Side-chain recognition between an antibody Fv and a Shewanella STAS/SEC14 domain

The starting design is an antibody Fv that sits against a helix and nearby loops of its target, a STAS/SEC14 domain-containing protein from Shewanella. All structures and binding effects described here are computed, not measured.

Target sequence: MIRLKPGFDHDTIALEASGMIEADDYSRVLIPALEQALKDHASVRIWYEIADGCRGVSLLSLWQDVLLGLFHLDDFRRIAILTNRPAFRRMGELIGLFMPCPVCVFSLDEVQIAKIWLCQSR

Starting design: VH: QVQLQQSGPRLVRPSQTLSLTCAISGDSVTSSGRAWSWIRQSPSRGLEWLGRTLYHSGWLNEYAVSVKSRITVNPDTSRNQFTLQLNSVTPEDTALYYCARESLLGEVFVFHYWGQGTLVTVSS VL: QSALTQPASVSGSPGQSITISCTGTSSDFIDFNDVTWYQQHPDKAPKVLLYYVSKRASGVSSRFSGSKSGNTASLTISGLQAEDQADYHCSSVDGKARVVFGGGTKLTVL

Co-folded model of the target and the binder:
Amino acid sequence: MIRLKPGFDHDTIALEASGMIEADDYSRVLIPALEQALKDHASVRIWYEIADGCRGVSLLSLWQDVLLGLFHLDDFRRIAILTNRPAFRRMGELIGLFMPCPVCVFSLDEVQIAKIWLCQSR
Amino acid sequence: QVQLQQSGPRLVRPSQTLSLTCAISGDSVTSSGRAWSWIRQSPSRGLEWLGRTLYHSGWLNEYAVSVKSRITVNPDTSRNQFTLQLNSVTPEDTALYYCARESLLGEVFVFHYWGQGTLVTVSS
Amino acid sequence: QSALTQPASVSGSPGQSITISCTGTSSDFIDFNDVTWYQQHPDKAPKVLLYYVSKRASGVSSRFSGSKSGNTASLTISGLQAEDQADYHCSSVDGKARVVFGGGTKLTVL
């Protein structure tokens, strides 16, 4: 399940992934939110929080099929990925090497540091 | 024991720059999970958070909207301290200035450790 | 004006309970969960009483309790004592992780 999180600025799309992630969770939640935000903003900030025990997550599919496949690279201003799992940390760091915007990976107990980081000016 | 020791001038003329220093002992300005903030207090405005600096894969800063155009908070790792610079001061900047350590893990956005305070007067 | 509104003063007699409110007046406080309460005696720095709305800091008497409803947080002091006479400040955090303090409340013990 993917849920939009409250408590972020209007240029920020904040997601929490928990339980089992199905193929259409991104198309039902993330893609409409991105399309709507990009009507109001030249670029957006992304917060992707992966709860412990969440299954079916593919950061590679998110990056290839959503971020690169459906949107432009300059649509994204900063990307924060929150996870305790080392494999997702490594994949997020790899994605950061190819993205023109800053991408940073945080552990789940670093929520407030991640919020401070995400709000930095480019 | 974490201690914050403030220093700097107590009298500043209008239009000049207010500069204060906070020396840290018992901790490091680069320690993870915390930030280093300046807060001021006046009878008319109460407590007012001004801004912070922290180290997390580089230096991160944020400032209060009311002072964002005039303020800089700078770390100094070699001296284990951080500074406040507030440009173009007016008499409305007269206040008791505190430095404080801000927790970002556990008790988040909580200030347990404060400097002794410096009363700064902005007057001709 | 602060985006957090507190009453300017509150008074009570020893042994009574009093409550100090802190209301978010800006849409930037969506869920209002990062509320901290400080006590400040004259000529001293503020001291943490409660954080996260209702969690007591180490060494703080159980006479101090906190709650919230919607965008209003409350500090309750039961069994009021002369030493509780002080200024009380709330703080919270906006959507850009900026700290915001309330205007402060002076508590007078009669």

Numbering is sequential along each chain, not by an antibody scheme. On the target helix, Ile116 is surrounded by heavy Arg52, Leu54, Leu60 and Leu104 and light Ala97. Target Ile113 meets heavy His56, Leu104 and Leu105, while target Gln112 meets heavy Val108 and Phe109. At the target's N-terminal loop, light Ile30 rests on Gly7 and light Lys96 forms a salt bridge with Asp9. Each step mutates the running best, initially this design.

The first step, heavy L60K in CDR-H2, would seem to leave predicted affinity far lower. The leucine lies across target Ile116, Trp117 and Gln120, and the mutant cannot be placed reliably. A charge is probably unwelcome on this largely nonpolar patch.

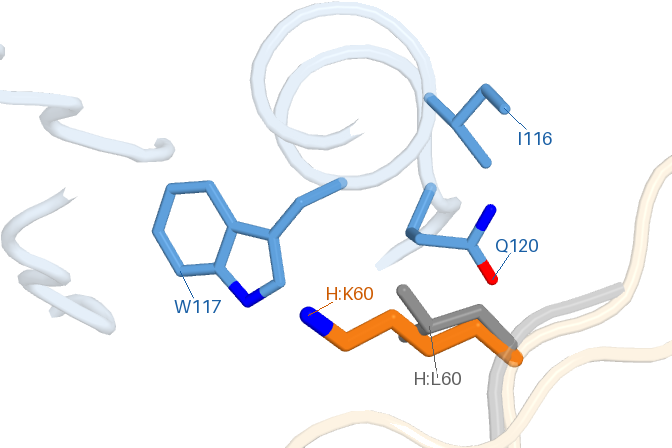
Heavy L60K, laid onto the earlier pose beside target Ile116, Trp117 and Gln120, with the old side chain gray, the new one orange and target residues blue. Throughout, dashed lines are the polar contacts of just the one model drawn; the description keeps to bonds found in a majority of the models.

With heavy L60I and light G95S, modelled binding comes out weaker than for the running best. Light Gly95, in CDR-L3, only grazes the target beforehand, and the new pose is uncertain. Isoleucine may fit the leucine's patch poorly despite being nonpolar, but this step cannot separate the mutations.

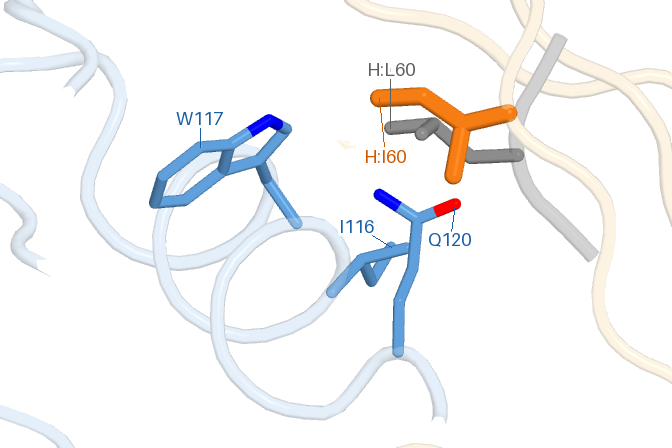
Heavy L60I beside target Ile116, Trp117 and Gln120.

Pairing heavy H56V with heavy L104F brings a large predicted loss in complex formation. The original residues, from CDR-H2 and CDR-H3, converge on target Ile113, and the histidine also reaches target Phe106. Shrinking one while enlarging the other may spoil that fit, though no dependable pose shows how.

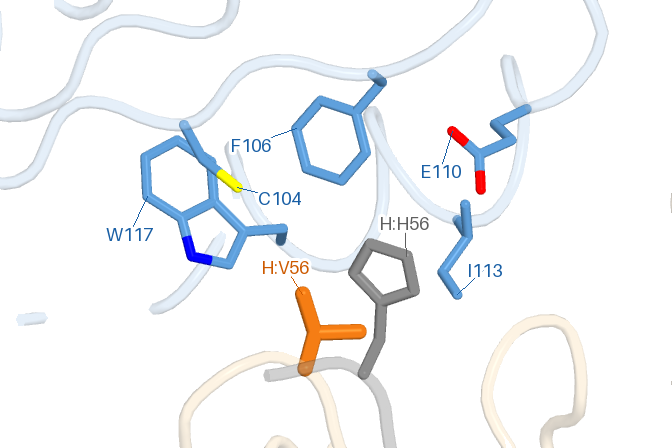
Heavy H56V near target Phe106, Ile113 and Trp117.

It would seem that heavy L54I leaves computed affinity much lower. This CDR-H2 leucine presses on target Ile116, and the mutant's placement is unresolved. Since isoleucine merely moves the branch toward the backbone, shape appears to matter here beyond hydrophobicity.

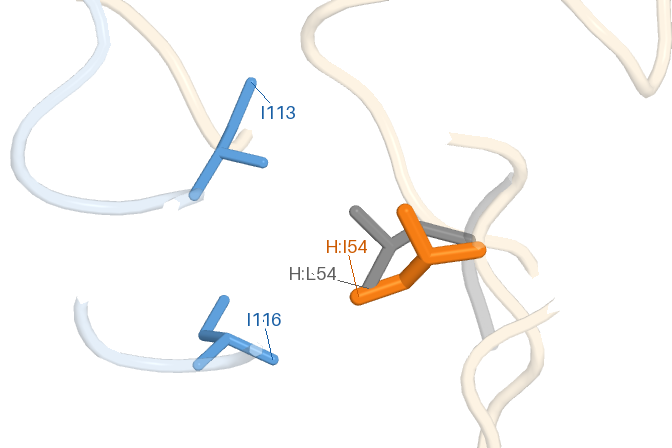
Heavy L54I beside target Ile113 and Ile116.

With light K96M, predicted binding comes out weaker. The CDR-L3 lysine lies against target Cys119 and pairs with target Asp9. Methionine has similar reach but no charge, so losing the salt bridge is a likely cause, although the new contacts are uncertain.

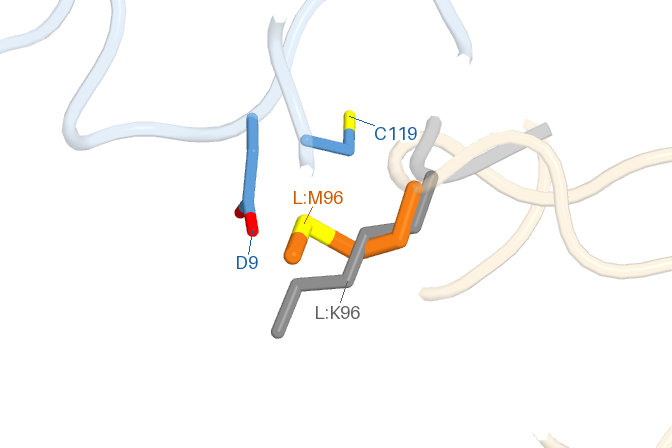
Light K96M beside target Asp9 and Cys119.

Heavy R52H together with heavy L104V makes essentially no difference to predicted complex formation. The CDR-H2 histidine keeps the arginine's contact with target Ile116, while the valine gives up that residue but holds target Ile113. Light Phe29 also gains contact with target Asp9, so the changes may offset one another. The starting design remains the running best.

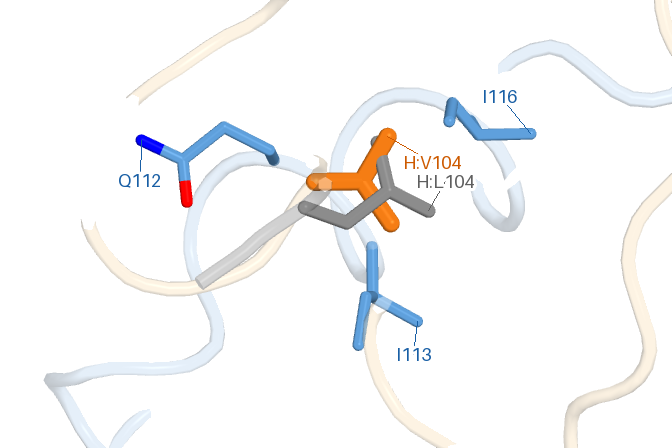
Heavy L104V beside target Gln112, Ile113 and Ile116.

Heavy L104F with heavy F109Y appears to leave modelled affinity lower. Between them, the original CDR-H3 residues cover target Gln112, Ile113 and Ile116. Both replacements add bulk and might crowd the helix, but the pose is unreliable and neither can be singled out.

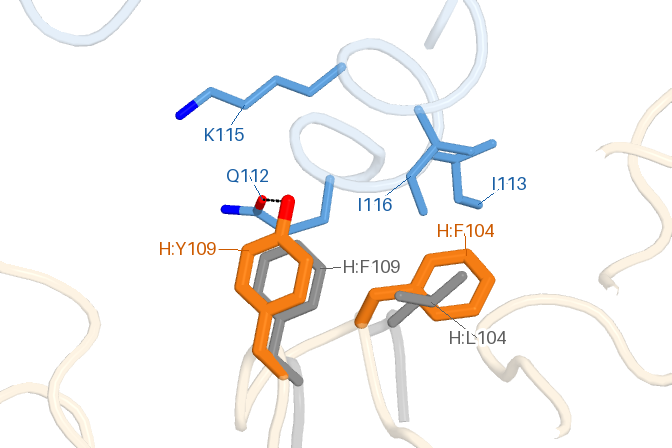
Heavy L104F and F109Y near target Gln112, Ile113, Lys115 and Ile116.

With heavy G58E, predicted binding comes out stronger, and this variant becomes the running best. The CDR-H2 glycine has no lasting contact, whereas glutamate forms a hydrogen bond with target Trp117. A carboxylate suits tryptophan's ring NH, plausibly adding a polar anchor beside the patch that heavy Leu60 covers.

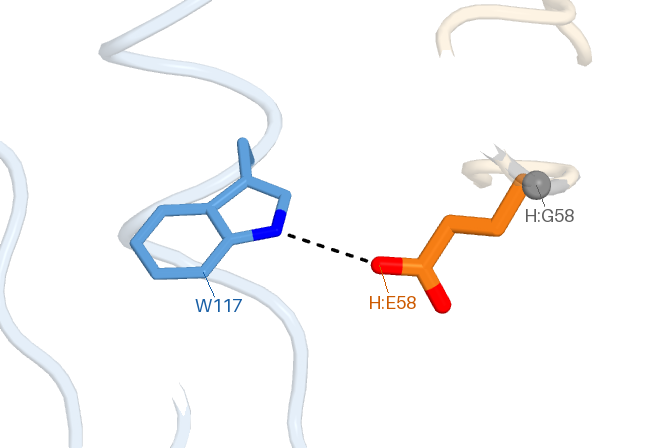
Heavy G58E beside target Trp117.

For heavy L105K, the computed consequence is no appreciable change in binding, and the mutation is not kept. In the running best this CDR-H3 leucine lies against target Asp109 and Glu110. Lysine makes a salt bridge with the latter, but light Ile30 loses target Gly7. That loss, or the cost of stripping water from the charges, may cancel the benefit.

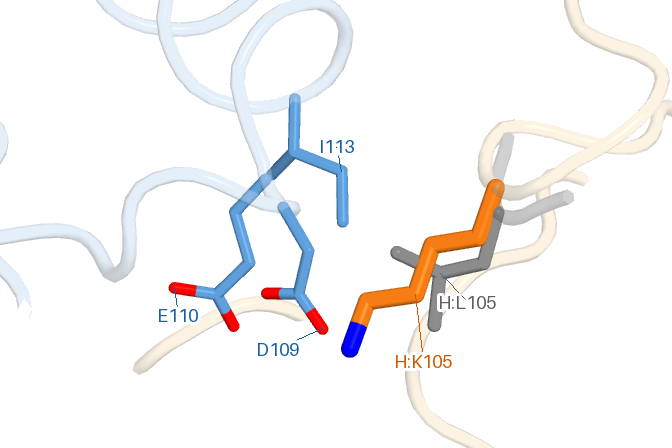
Heavy L105K near target Asp109, Glu110 and Ile113.

It would seem that light I30G with light G95S leaves predicted affinity higher, and both are carried forward. In CDR-L1, glycine largely releases the isoleucine's hold on target Pro6 and Gly7, while the new serine settles against target Phe8 and Asp9. Light Ala97 gains target Lys115, heavy Leu104 replaces heavy Val108 at target Gln112, and heavy His56 loses target Phe106. The pair may let the Fv reseat itself, with neither mutation earning the credit alone.

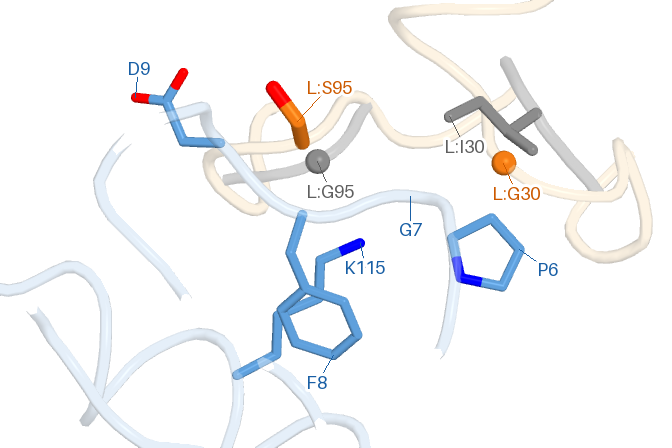
Light G95S and I30G near target Pro6, Gly7, Phe8 and Asp9.

With heavy G33W, modelled binding comes out weaker than for the running best. The CDR-H1 glycine just brushes target Ile113, whereas tryptophan spreads over target Asp109, Glu110 and Ile113. However, heavy Leu105 loses target Glu110, and target Gln112 passes from heavy Leu104 back to heavy Val108. The ring seems to gain its contacts at the expense of existing ones.

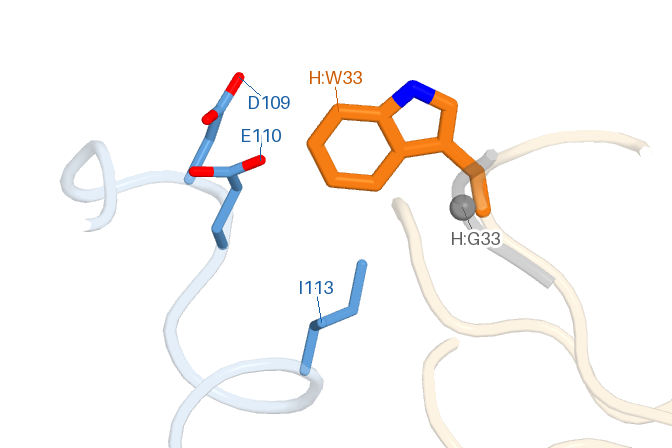
Heavy G33W beside target Asp109, Glu110 and Ile113.

Combining heavy L60H with light A97W brings a large predicted loss in complex formation. Both original residues contact target Ile116, and the CDR-L3 alanine also meets target Lys115. No trustworthy pose emerges, so the histidine's polarity, the tryptophan's bulk or both could be responsible.

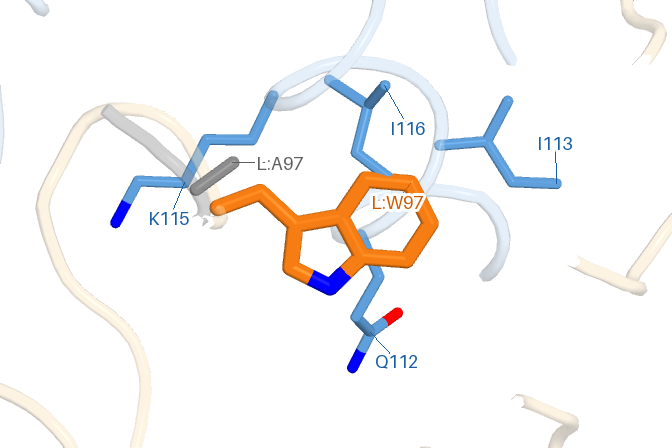
Light A97W, laid onto the earlier pose near target Gln112, Ile113, Lys115 and Ile116.

Light K96S appears to leave computed affinity lower. Serine replaces the salt bridge to target Asp9 with a hydrogen bond, and light Phe32 gains contact with target Lys115. Since methionine and serine both fall short, the positive charge is probably what this position contributes.

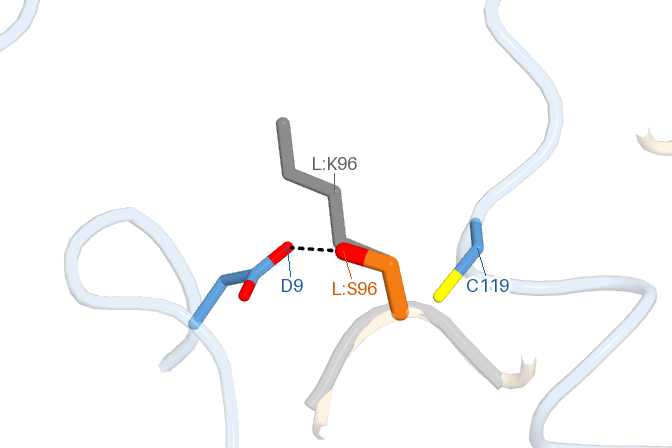
Light K96S beside target Asp9 and Cys119.

With heavy H56V alone, predicted binding comes out weaker. Valine retains the histidine's contact with target Ile113, heavy Glu58 gains a salt bridge to target Arg78, and heavy Val108 replaces heavy Leu104 at target Gln112. These contacts do not clearly explain the decline, though a flat ring may fit here better than a short branch.

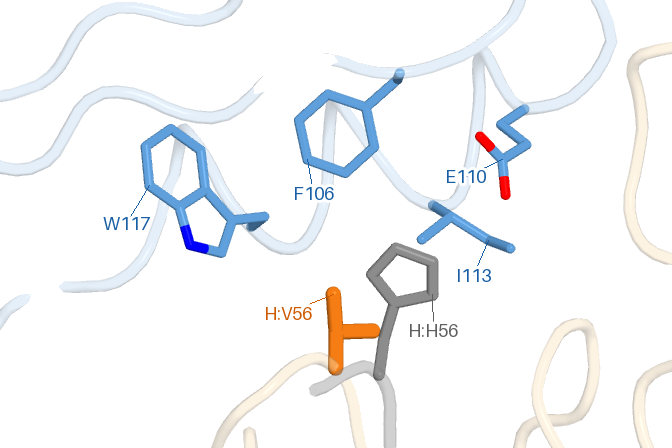
Heavy H56V near target Phe106, Glu110, Ile113 and Trp117.

Heavy V108H yields a predicted gain in complex formation and joins the running best. By now this CDR-H3 valine has no persistent target contact, and histidine only skims target Gln112. A more polar residue may suit the rim of the interface, but the contacts leave the gain unexplained.

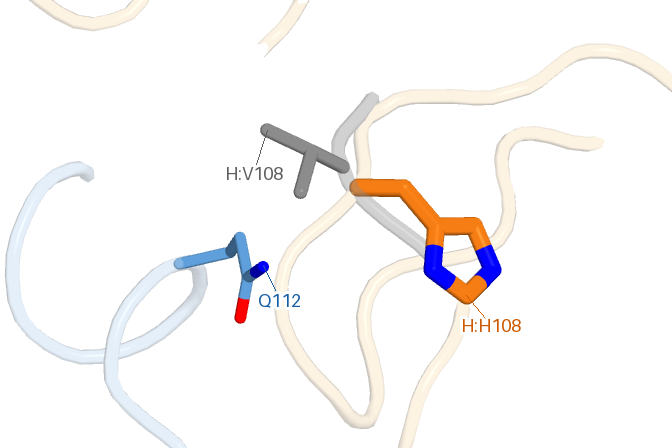
Heavy V108H beside target Gln112.

It would seem that light D94G leaves modelled affinity lower. The aspartate's backbone hydrogen bond with target Lys115 disappears. Packing is also lost between light Ser95 and target Phe8, light Lys96 and target Asp9, and heavy Leu104 and target Gln112. Glycine's flexibility may loosen CDR-L3 as a whole.

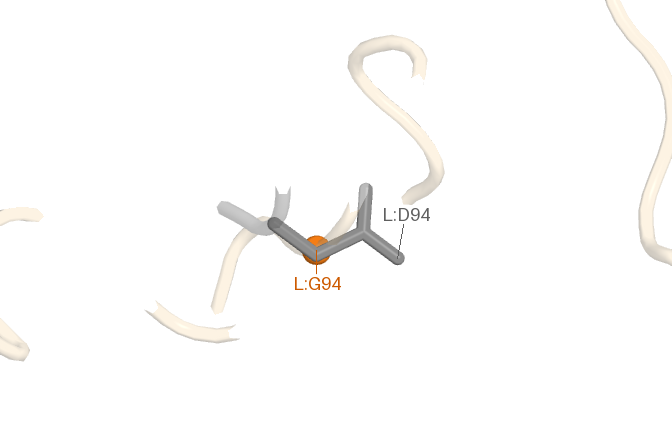
Light D94G, with no target residue near enough to be drawn.

With heavy L105Y, predicted binding comes out weaker than for the running best. Leucine now rests on target Glu110 alone, while tyrosine hydrogen-bonds to it and also reaches target Asp109 and Ile113. Meanwhile heavy Glu58 loses its bond to target Trp117, which suggests that the local gains cost a more useful interaction.

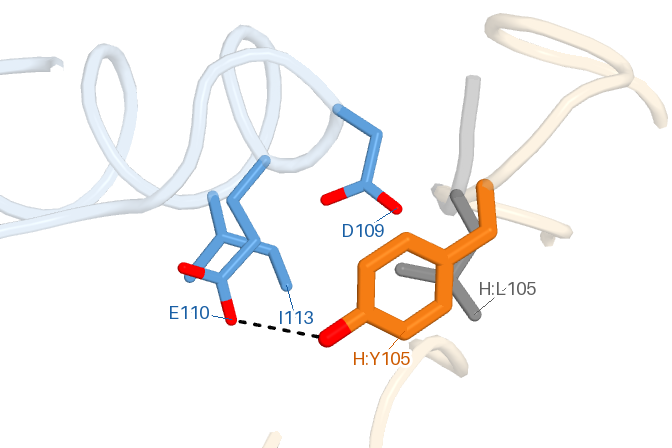
Heavy L105Y beside target Asp109, Glu110 and Ile113.

The best design of the series carries heavy G58E and V108H with light I30G and G95S. It is predicted to bind far better than the starting design, and its interface is modelled with moderate confidence.

Final design: VH: QVQLQQSGPRLVRPSQTLSLTCAISGDSVTSSGRAWSWIRQSPSRGLEWLGRTLYHSEWLNEYAVSVKSRITVNPDTSRNQFTLQLNSVTPEDTALYYCARESLLGEHFVFHYWGQGTLVTVSS VL: QSALTQPASVSGSPGQSITISCTGTSSDFGDFNDVTWYQQHPDKAPKVLLYYVSKRASGVSSRFSGSKSGNTASLTISGLQAEDQADYHCSSVDSKARVVFGGGTKLTVL

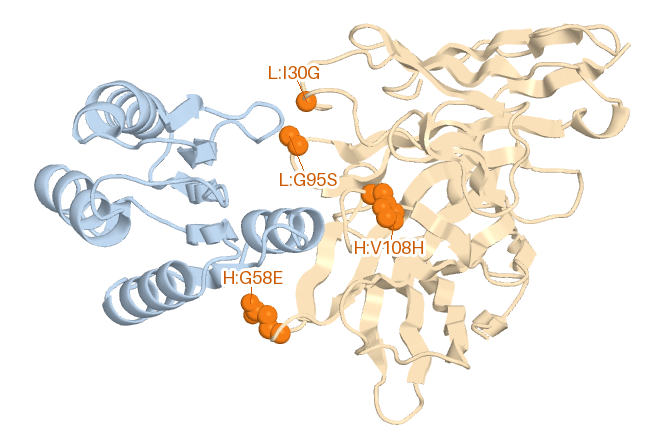
The whole final complex, with the target pale blue, the binder pale orange and side chains that differ from the start as orange spheres.

The predictions favor a binder that fits closely around target Ile113 and Ile116. That core appears to want leucine at heavy 54 and 60 and histidine at heavy 56. Evidence from paired mutations points more tentatively to a modest aliphatic residue at heavy 104 and a small one at light 97. Around the core, the favored partners are polar: heavy Glu58 for target Trp117, light Lys96 for target Asp9, and light Asp94 with its backbone bond to target Lys115. Histidine is preferred at heavy 108, as is the combination of light Gly30 and Ser95, while heavy 105 accepts leucine or lysine.

The same predictions argue against lysine at heavy 60, branching near the backbone at heavy 54 or 56, a neutral residue at light 96 and glycine at light 94. They also disfavor large aromatics at heavy 33 and 105, which touch more of the target but disturb contacts already in place.